The target was a YCII-related domain-containing protein, possibly just one domain of it. Its site combined a helical stretch, rich in acidic residues but with hydrophobic side chains among them, and nearby loops and strands.

Target sequence: MKYLILMQVDPTVLENLTDDQQKSIMDGHAAFMAEIKASGEMLSTHALGDPSQTTTVRARGGKPEVLDGPYAETKEFMGGYYLIDVESKDRAVELARKIPDASIDGLALEVRPVMFSDGEPV

The binder was an antibody Fv with this starting sequence: VH: EVQLVQSGAEVKKPGSSVKVSCKASGGTLYYYAVSWVRQAPGQGLEWMGAIVQLADITNYAQKFQGRVTITADESTSTAYMELSSLRSEDTAVYYCARSAPKLSALKYWGQGTLVTVSS VL: NFMLTQPHSVSESPGKTVTISCTRSSGSIRGGSIQWYQQRPGSAPTTVIYEGSYRPSGVPDRFSGSIDSSSNSASLTISGLKTEDEADYYCQSAGEEIYSKIFGGGTKLTVL

Predicted structure:
Amino acid sequence: MKYLILMQVDPTVLENLTDDQQKSIMDGHAAFMAEIKASGEMLSTHALGDPSQTTTVRARGGKPEVLDGPYAETKEFMGGYYLIDVESKDRAVELARKIPDASIDGLALEVRPVMFSDGEPV
Amino acid sequence: EVQLVQSGAEVKKPGSSVKVSCKASGGTLYYYAVSWVRQAPGQGLEWMGAIVQLADITNYAQKFQGRVTITADESTSTAYMELSSLRSEDTAVYYCARSAPKLSALKYWGQGTLVTVSS
Amino acid sequence: NFMLTQPHSVSESPGKTVTISCTRSSGSIRGGSIQWYQQRPGSAPTTVIYEGSYRPSGVPDRFSGSIDSSSNSASLTISGLKTEDEADYYCQSAGEEIYSKIFGGGTKLTVL
Repeated sequence: MKYLILMQVDPTVLENLTDDQQKSIMDGHAAFMAEIKASGEMLSTHALGDPSQTTTVRARGGKPEVLDGPYAETKEFMGGYYLIDVESKDRAVELARKIPDASIDGLALEVRPVMFSDGEPV
Repeated sequence: EVQLVQSGAEVKKPGSSVKVSCKASGGTLYYYAVSWVRQAPGQGLEWMGAIVQLADITNYAQKFQGRVTITADESTSTAYMELSSLRSEDTAVYYCARSAPKLSALKYWGQGTLVTVSS
Repeated sequence: NFMLTQPHSVSESPGKTVTISCTRSSGSIRGGSIQWYQQRPGSAPTTVIYEGSYRPSGVPDRFSGSIDSSSNSASLTISGLKTEDEADYYCQSAGEEIYSKIFGGGTKLTVL
């Protein structure tokens, strides 16, 4: 069963991270990736750039409209994701708990099942 | 606390090159975007380029493309900016600055390095 | 390829409120995150607003940032002006290329 684990980020948390905290987060992600690569559960992962680099294409009057900036004007933004293939939802949540973001106030992980899939992981 | 310490002021002749260093103390540069920004006397701030070592990305402002080279050394936590073919209009204070993770804001600034180009 | 336009100077009395504008020439003001920097003579800039409206730790809450899409501009507002607020102020947007930055021309704030 495939799940997308979405990393949600509060920019004020990023602004206030110490360099040691940042290193610990990066090391924790590296260890997590090594674990789920070895188990065969990781399909892909991508870290995303600064939200200010976002372009939004939305419908207005039934036609595409191009806007600079993110669609939602929320405090949090999506910083990246893991796409996983696991035996159950319980396993997906267990893996999400191992990601460093799960232990940092102001960061969060959303675990969402994949309804449709096309293409091969890179 | 992270501090960025730059090399000292320099006096250069037209047509020469200058290389300014920027060393992080109390932190590192590897995970972050490090920008170089200059300010001519009585003028505003001007972005010159940036390096992100983790991503193996270096990007330069169009105005400086071909004259500027930005590098970094992870082992010494030091970034460098080299500007070649110097002219009198390159007289400025040159700053290095480091962003917070995944944010555009320049959080830590070096003290600045005055480069004077005169004959 | 866009410009950020600021007034060259503004002045106001202690205790009053000042607003410094930053107008984007092409594309949306919302297409790049907006930072505001304070620079005193002989010193490096320091951040007073990041990501449009957030204050770094240690910046007084009398500093505020806002975005106005209708005028395609950002604003820095300083209430309860103090003589120590006298400085140059720069807005900065993320540029169109990755990690690039565009600065406004700067505004000299005089507190009389």

Numbering runs sequentially along each chain and follows no antibody scheme. Binder residues are marked heavy or light, and all others belong to the target. Every structure and outcome was computed, and none was checked by experiment. Each candidate was built on the best design so far and compared with it, and only predicted improvements were carried forward.

The first candidate carried heavy R98L, replacing a CDR-H3 arginine that formed a salt bridge with target Asp19. The replacement was expected to weaken binding. The variant could not be placed reliably on the target, plausibly because leucine offered the aspartate no opposite charge.

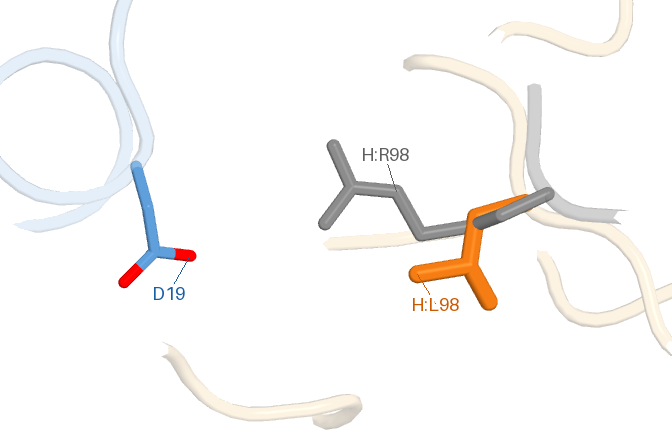
Heavy R98L is shown with the old side chain in gray, the new one in orange and target Asp19 in blue. Only one of the repeated predictions is pictured each time, with dashes for its possible hydrogen bonds; the text follows the consensus of the predictions, so the two can differ.

Light Y50R changed a framework tyrosine that rested against target Glu15. For this variant, predicted binding deteriorated. No dependable arrangement emerged, so although arginine might seem a natural partner for glutamate, the flat ring may have suited this surface better.

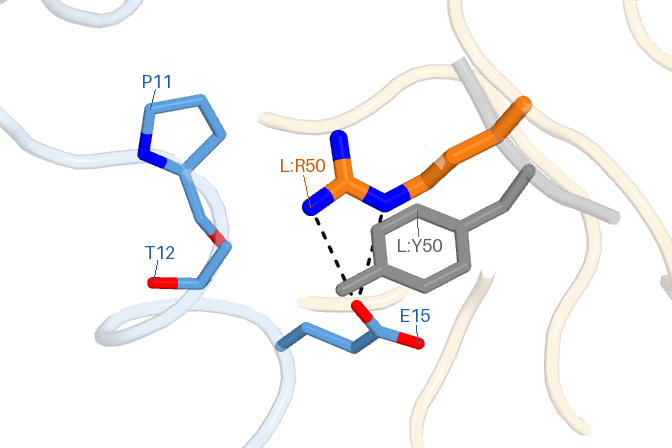
Light Y50R is shown with target Pro11, Thr12 and Glu15.

Light G31H put histidine in CDR-L1, where glycine had grazed target Ser52, Asp68 and Gly69. In this variant, modelled recognition of the target was poorer. The binding geometry was uncertain, but a ring may have crowded the interface or disturbed a loop shape that glycine allowed.

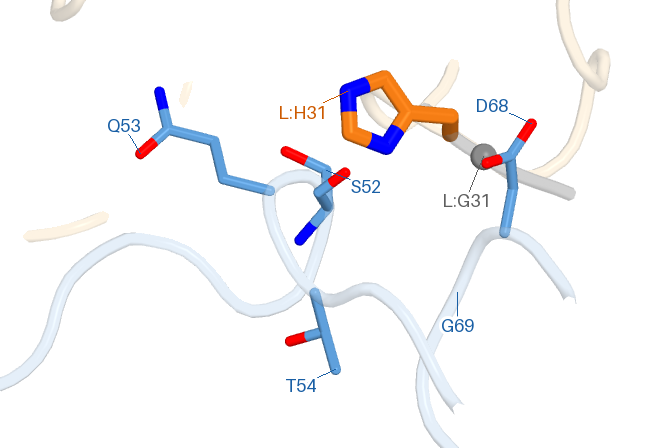
Light G31H is shown with target Ser52, Gln53, Asp68 and Gly69.

Light Y54N replaced a CDR-L2 tyrosine lying against target Pro11 and Thr12. It was expected to weaken binding. The complex had no well-defined arrangement. Aromatic rings pack well on proline, and the smaller asparagine presumably could not provide that surface.

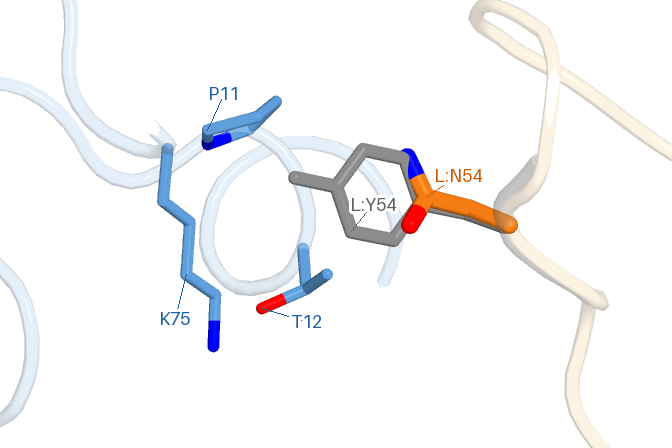
Light Y54N is laid onto the earlier design's pose, beside target Pro11, Thr12 and Lys75.

Heavy K107R exchanged a CDR-H3 lysine that leaned on target Glu15 and hydrogen-bonded to its backbone. Binding probably deteriorated, according to the prediction. No trustworthy placement was found. Since the charge was conserved, arginine's broader tip may have been the difficulty.

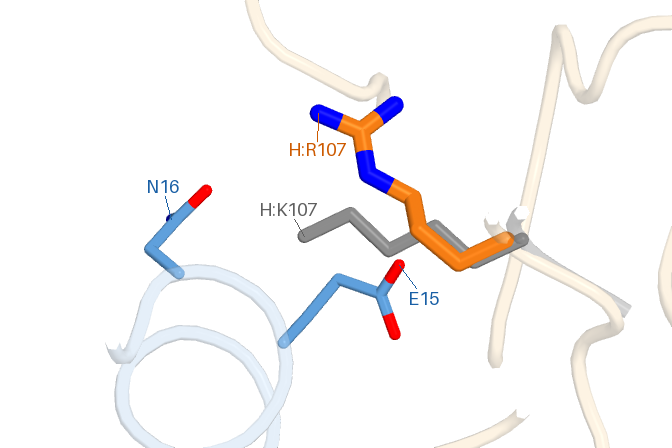
Heavy K107R is shown with target Glu15 and Asn16.

The next candidate combined heavy L54Y, A55Y and A105N. In CDR-H2, heavy Leu54 had only brushed target Met26 and heavy Ala55 had no stable contact, nor did heavy Ala105 in CDR-H3. Predicted recognition was better, and this became the best design so far. Both tyrosines packed against Met26, and heavy Tyr54 hydrogen-bonded to its backbone. Heavy Asn105 gained packing and a hydrogen bond with Glu15, as did heavy Tyr31 with Asp27, while heavy Lys107 stopped packing on Glu15 and light Tyr54 left Pro11. The larger side chains seemingly reached unused surface, though no single replacement could be credited.

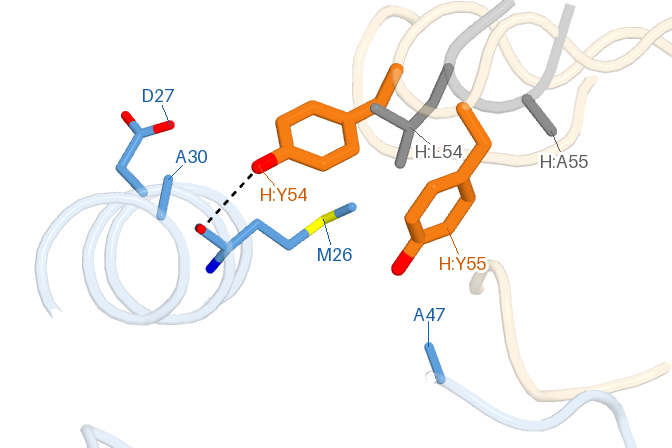
Heavy L54Y and A55Y are shown with target Met26, Asp27, Ala30 and Ala47.

Heavy Y55P then removed one of the tyrosines covering target Met26. It was expected to weaken binding. Proline made no lasting contact, and heavy Tyr54 lost its hydrogen bond to the Met26 backbone, although heavy Lys107 again packed on Glu15. Besides removing the aromatic ring, proline may have bent the loop and displaced its neighbor.

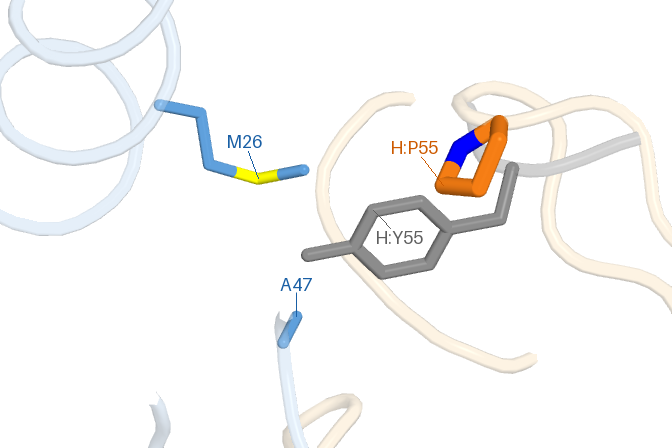
Heavy Y55P is shown with target Met26 and Ala47.

Heavy K102D, heavy K107G and light R30Q were tried together. The lysines had hydrogen-bonded to the backbones of target Gly79 and Glu15, respectively, and the arginine had lain against Glu73 in a salt bridge. Predicted binding deteriorated sharply. The variant had no reliable placement. Removing so much positive charge and adding an acid probably suited the acidic site poorly, but the individual effects could not be separated.

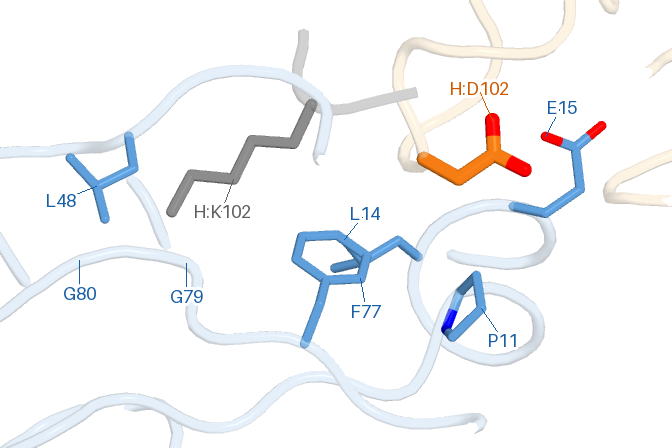
Heavy K102D is laid onto the earlier design's pose, with target Leu14, Leu48, Phe77 and Gly79.

Heavy K102V, on its own, replaced the lysine that bonded to the backbone of target Gly79. Modelled recognition was better, and the replacement was carried forward. Valine made only slight contact with Leu14, Leu48 and Asp50. Elsewhere, light Ser28 settled against Asp68 and the backbone of light Glu97 bonded to Gln53. A compact nonpolar residue may have fitted these partly hydrophobic surroundings better than a charged one, which is costly to strip of water.

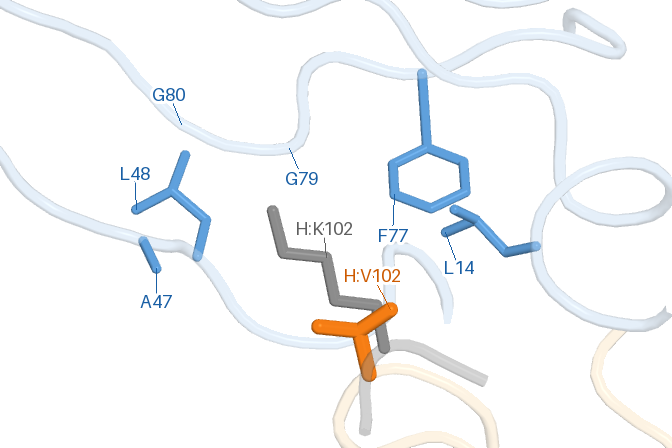
Heavy K102V is shown with target Leu14, Leu48, Phe77 and Gly79.

Light I98S changed a CDR-L3 isoleucine that skimmed target Gly49 and Gln53. It was expected to leave binding about as it was, and was not kept. Serine still grazed Gln53, suggesting that neither side chain contributed much.

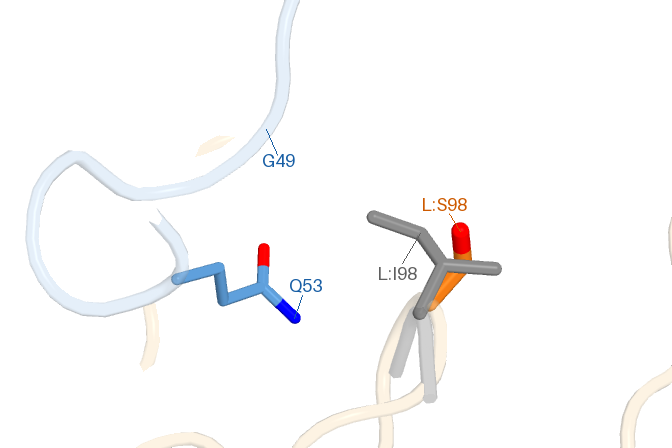
Light I98S is shown with target Gly49 and Gln53.

Heavy R98E reversed the charge of the arginine paired with target Asp19. For this variant, computed binding deteriorated. Glutamate held no steady contact with the target. Together with the leucine result, this pointed to the salt bridge as the value of the position.

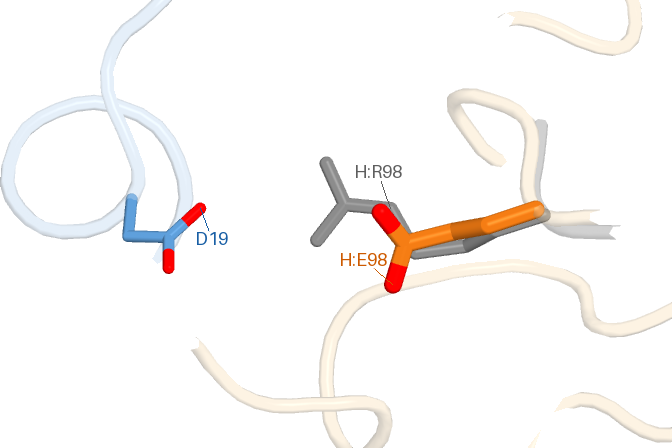
Heavy R98E is shown with target Asp19.

Another candidate joined heavy G27K, Y32N and Y55L. Heavy Gly27 had just reached target Asp19, heavy Tyr32 had hydrogen-bonded to Asp19 while packing against it and Gln22, and heavy Tyr55 had rested on Met26. Predicted recognition was far poorer. The new lysine and leucine made no stable contact, and the asparagine only brushed Asp19 and Gln22. Backbone hydrogen bonds from heavy Thr28 to Asp19 and light Ser28 to Asp68 disappeared, as did heavy Tyr31's packing on Asp27. Losing both rings was a likely cause, though the lysine may have contributed.

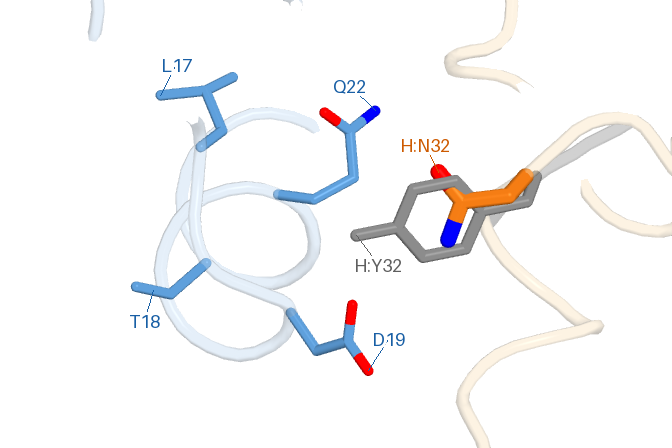
Heavy Y32N is shown with target Leu17, Thr18, Asp19 and Gln22.

Heavy P101N and N105D came with light E97R. Heavy Pro101 had lightly touched target Gln22 and Met26, heavy Asn105 had packed and hydrogen-bonded with Glu15, and light Glu97 had bonded to Gln53 through its backbone. The combination was expected to weaken binding. Light Arg97 kept that backbone bond, and heavy Asn101 packed on Leu14 and bonded to its backbone, but heavy Asp105 put a negative charge beside Glu15. Among other gains and losses, heavy Leu103 traded Pro11 and Leu14 for Gly49. Repulsion and lost hydrophobic packing may have outweighed the new contacts.

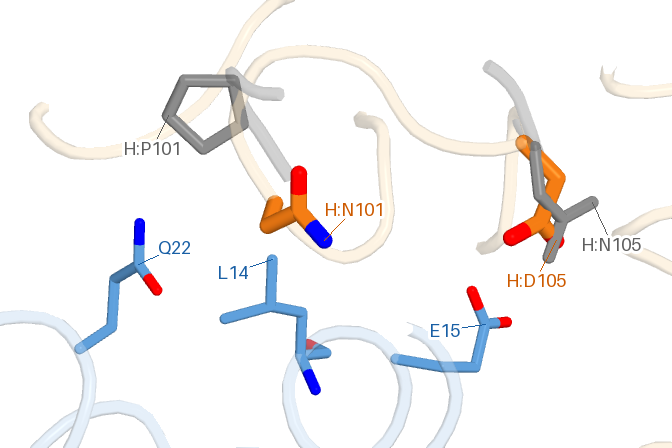
Heavy P101N and N105D are shown with target Leu14, Glu15 and Gln22, the old binder laid onto the new pose.

Heavy Y32E replaced the CDR-H1 tyrosine that hydrogen-bonded to target Asp19 and lay across it and Gln22. Predicted binding deteriorated greatly. Glutamate sat close to Asp19, so the replacement probably added repulsion to the loss of packing and hydrogen bonding.

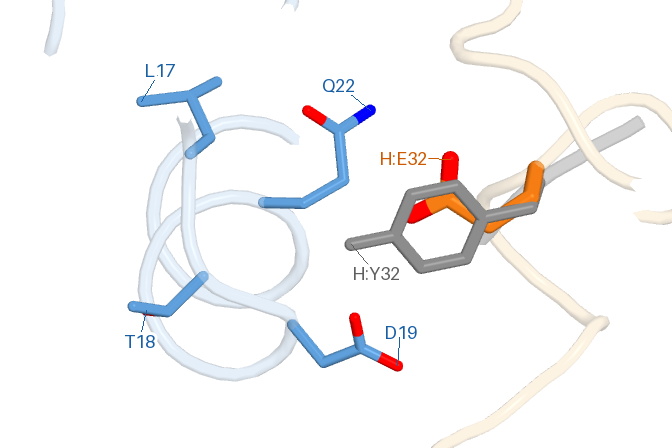
Heavy Y32E is shown with target Leu17, Thr18, Asp19 and Gln22.

Heavy R98Y, heavy L103N and light G27Q formed the next candidate. The arginine had paired with target Asp19, the leucine had nestled against Pro11, Leu14 and Glu15, and the glycine had grazed Asp68. Modelled recognition was poorer. Heavy Tyr98 scarcely reached Asp19, and heavy Asn103 offered a hydrogen bond to Glu15 in place of the leucine's packing. Light Gln27 packed on Asp68 and heavy Val102 on Leu14, but heavy Thr28 and light Ser28 lost their backbone bonds to Asp19 and Asp68. The gains apparently did not repay the missing salt bridge and nonpolar contact.

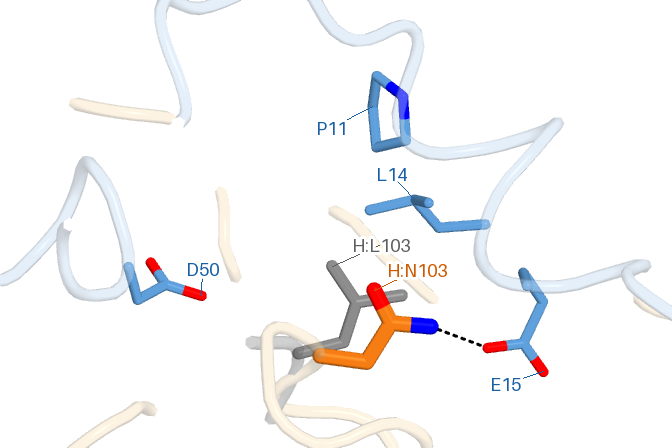
Heavy L103N is shown with target Pro11, Leu14, Glu15 and Asp50.

Light Y50R was tried again, now in a design where the tyrosine lay against target Thr12 as well as Glu15. It was expected to weaken binding. Arginine kept both contacts and hydrogen-bonded to Thr12, and light Ser33 gained a backbone bond to Ser52, while light Tyr54 came away from Thr12. These contacts did not readily explain the result.

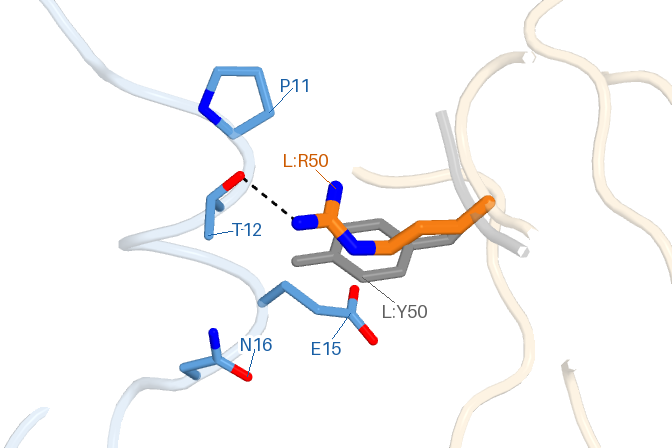
Light Y50R is shown with target Pro11, Thr12, Glu15 and Asn16.

Heavy A100N changed a CDR-H3 alanine that by then only brushed target Leu14. For this variant, predicted binding improved, and the replacement was kept. Asparagine hydrogen-bonded to Gln22, and heavy Val102 packed more closely on Leu14. A short amide probably supplied a polar partner that alanine could not, and may have helped seat the loop.

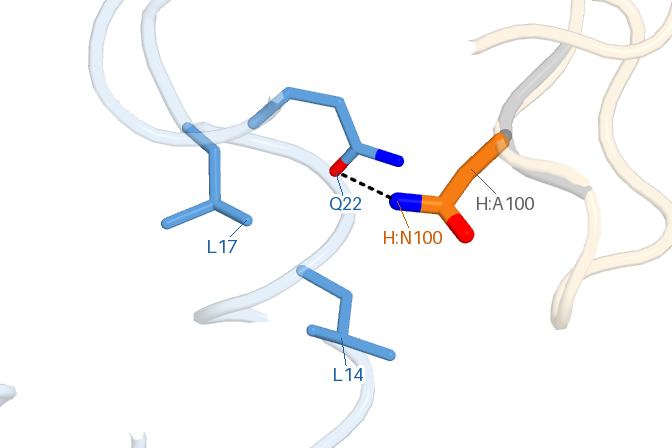
Heavy A100N is shown with target Leu14, Leu17 and Gln22.

That candidate was the best overall, carrying heavy L54Y, A55Y, A100N, K102V and A105N with an unchanged light chain. It ranked far above the start in the predictions, and its interface was modelled with moderate confidence.

Final sequence: VH: EVQLVQSGAEVKKPGSSVKVSCKASGGTLYYYAVSWVRQAPGQGLEWMGAIVQYYDITNYAQKFQGRVTITADESTSTAYMELSSLRSEDTAVYYCARSNPVLSNLKYWGQGTLVTVSS VL: NFMLTQPHSVSESPGKTVTISCTRSSGSIRGGSIQWYQQRPGSAPTTVIYEGSYRPSGVPDRFSGSIDSSSNSASLTISGLKTEDEADYYCQSAGEEIYSKIFGGGTKLTVL

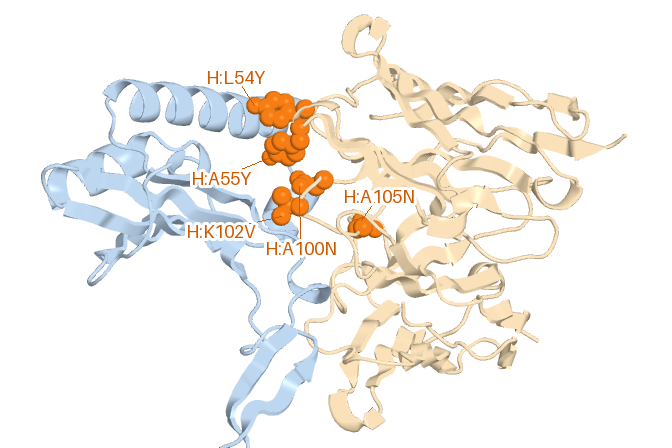
The whole final complex is shown with the target in pale blue, the binder in pale orange and side chains differing from the start as orange spheres.

The predictions favored a binder that met the target's acids with positive or neutral polar partners: heavy Arg98 and Tyr32 at Asp19, and heavy Asn105 and Lys107 at Glu15. They also favored a short amide at heavy 100 for Gln22. The hydrophobic patches were best served by tyrosines at heavy 54 and 55 over Met26, and by aliphatic residues at heavy 102 and 103 against Leu14 and Phe77. On the light chain, the preference was for tyrosines at 50 and 54 near Thr12, glycine at 31 and arginine at 30 opposite Glu73, while position 98 tolerated serine. The evidence for heavy 54, 103 and 105 and light 30 came only from combined replacements and was less certain. The changes to avoid, by these predictions, were acids beside Asp19 or Glu15, proline at heavy 55, and the loss of interface tyrosines. Positive charge alone was not enough, since arginine fared worse than tyrosine at light 50 and worse than lysine at heavy 107.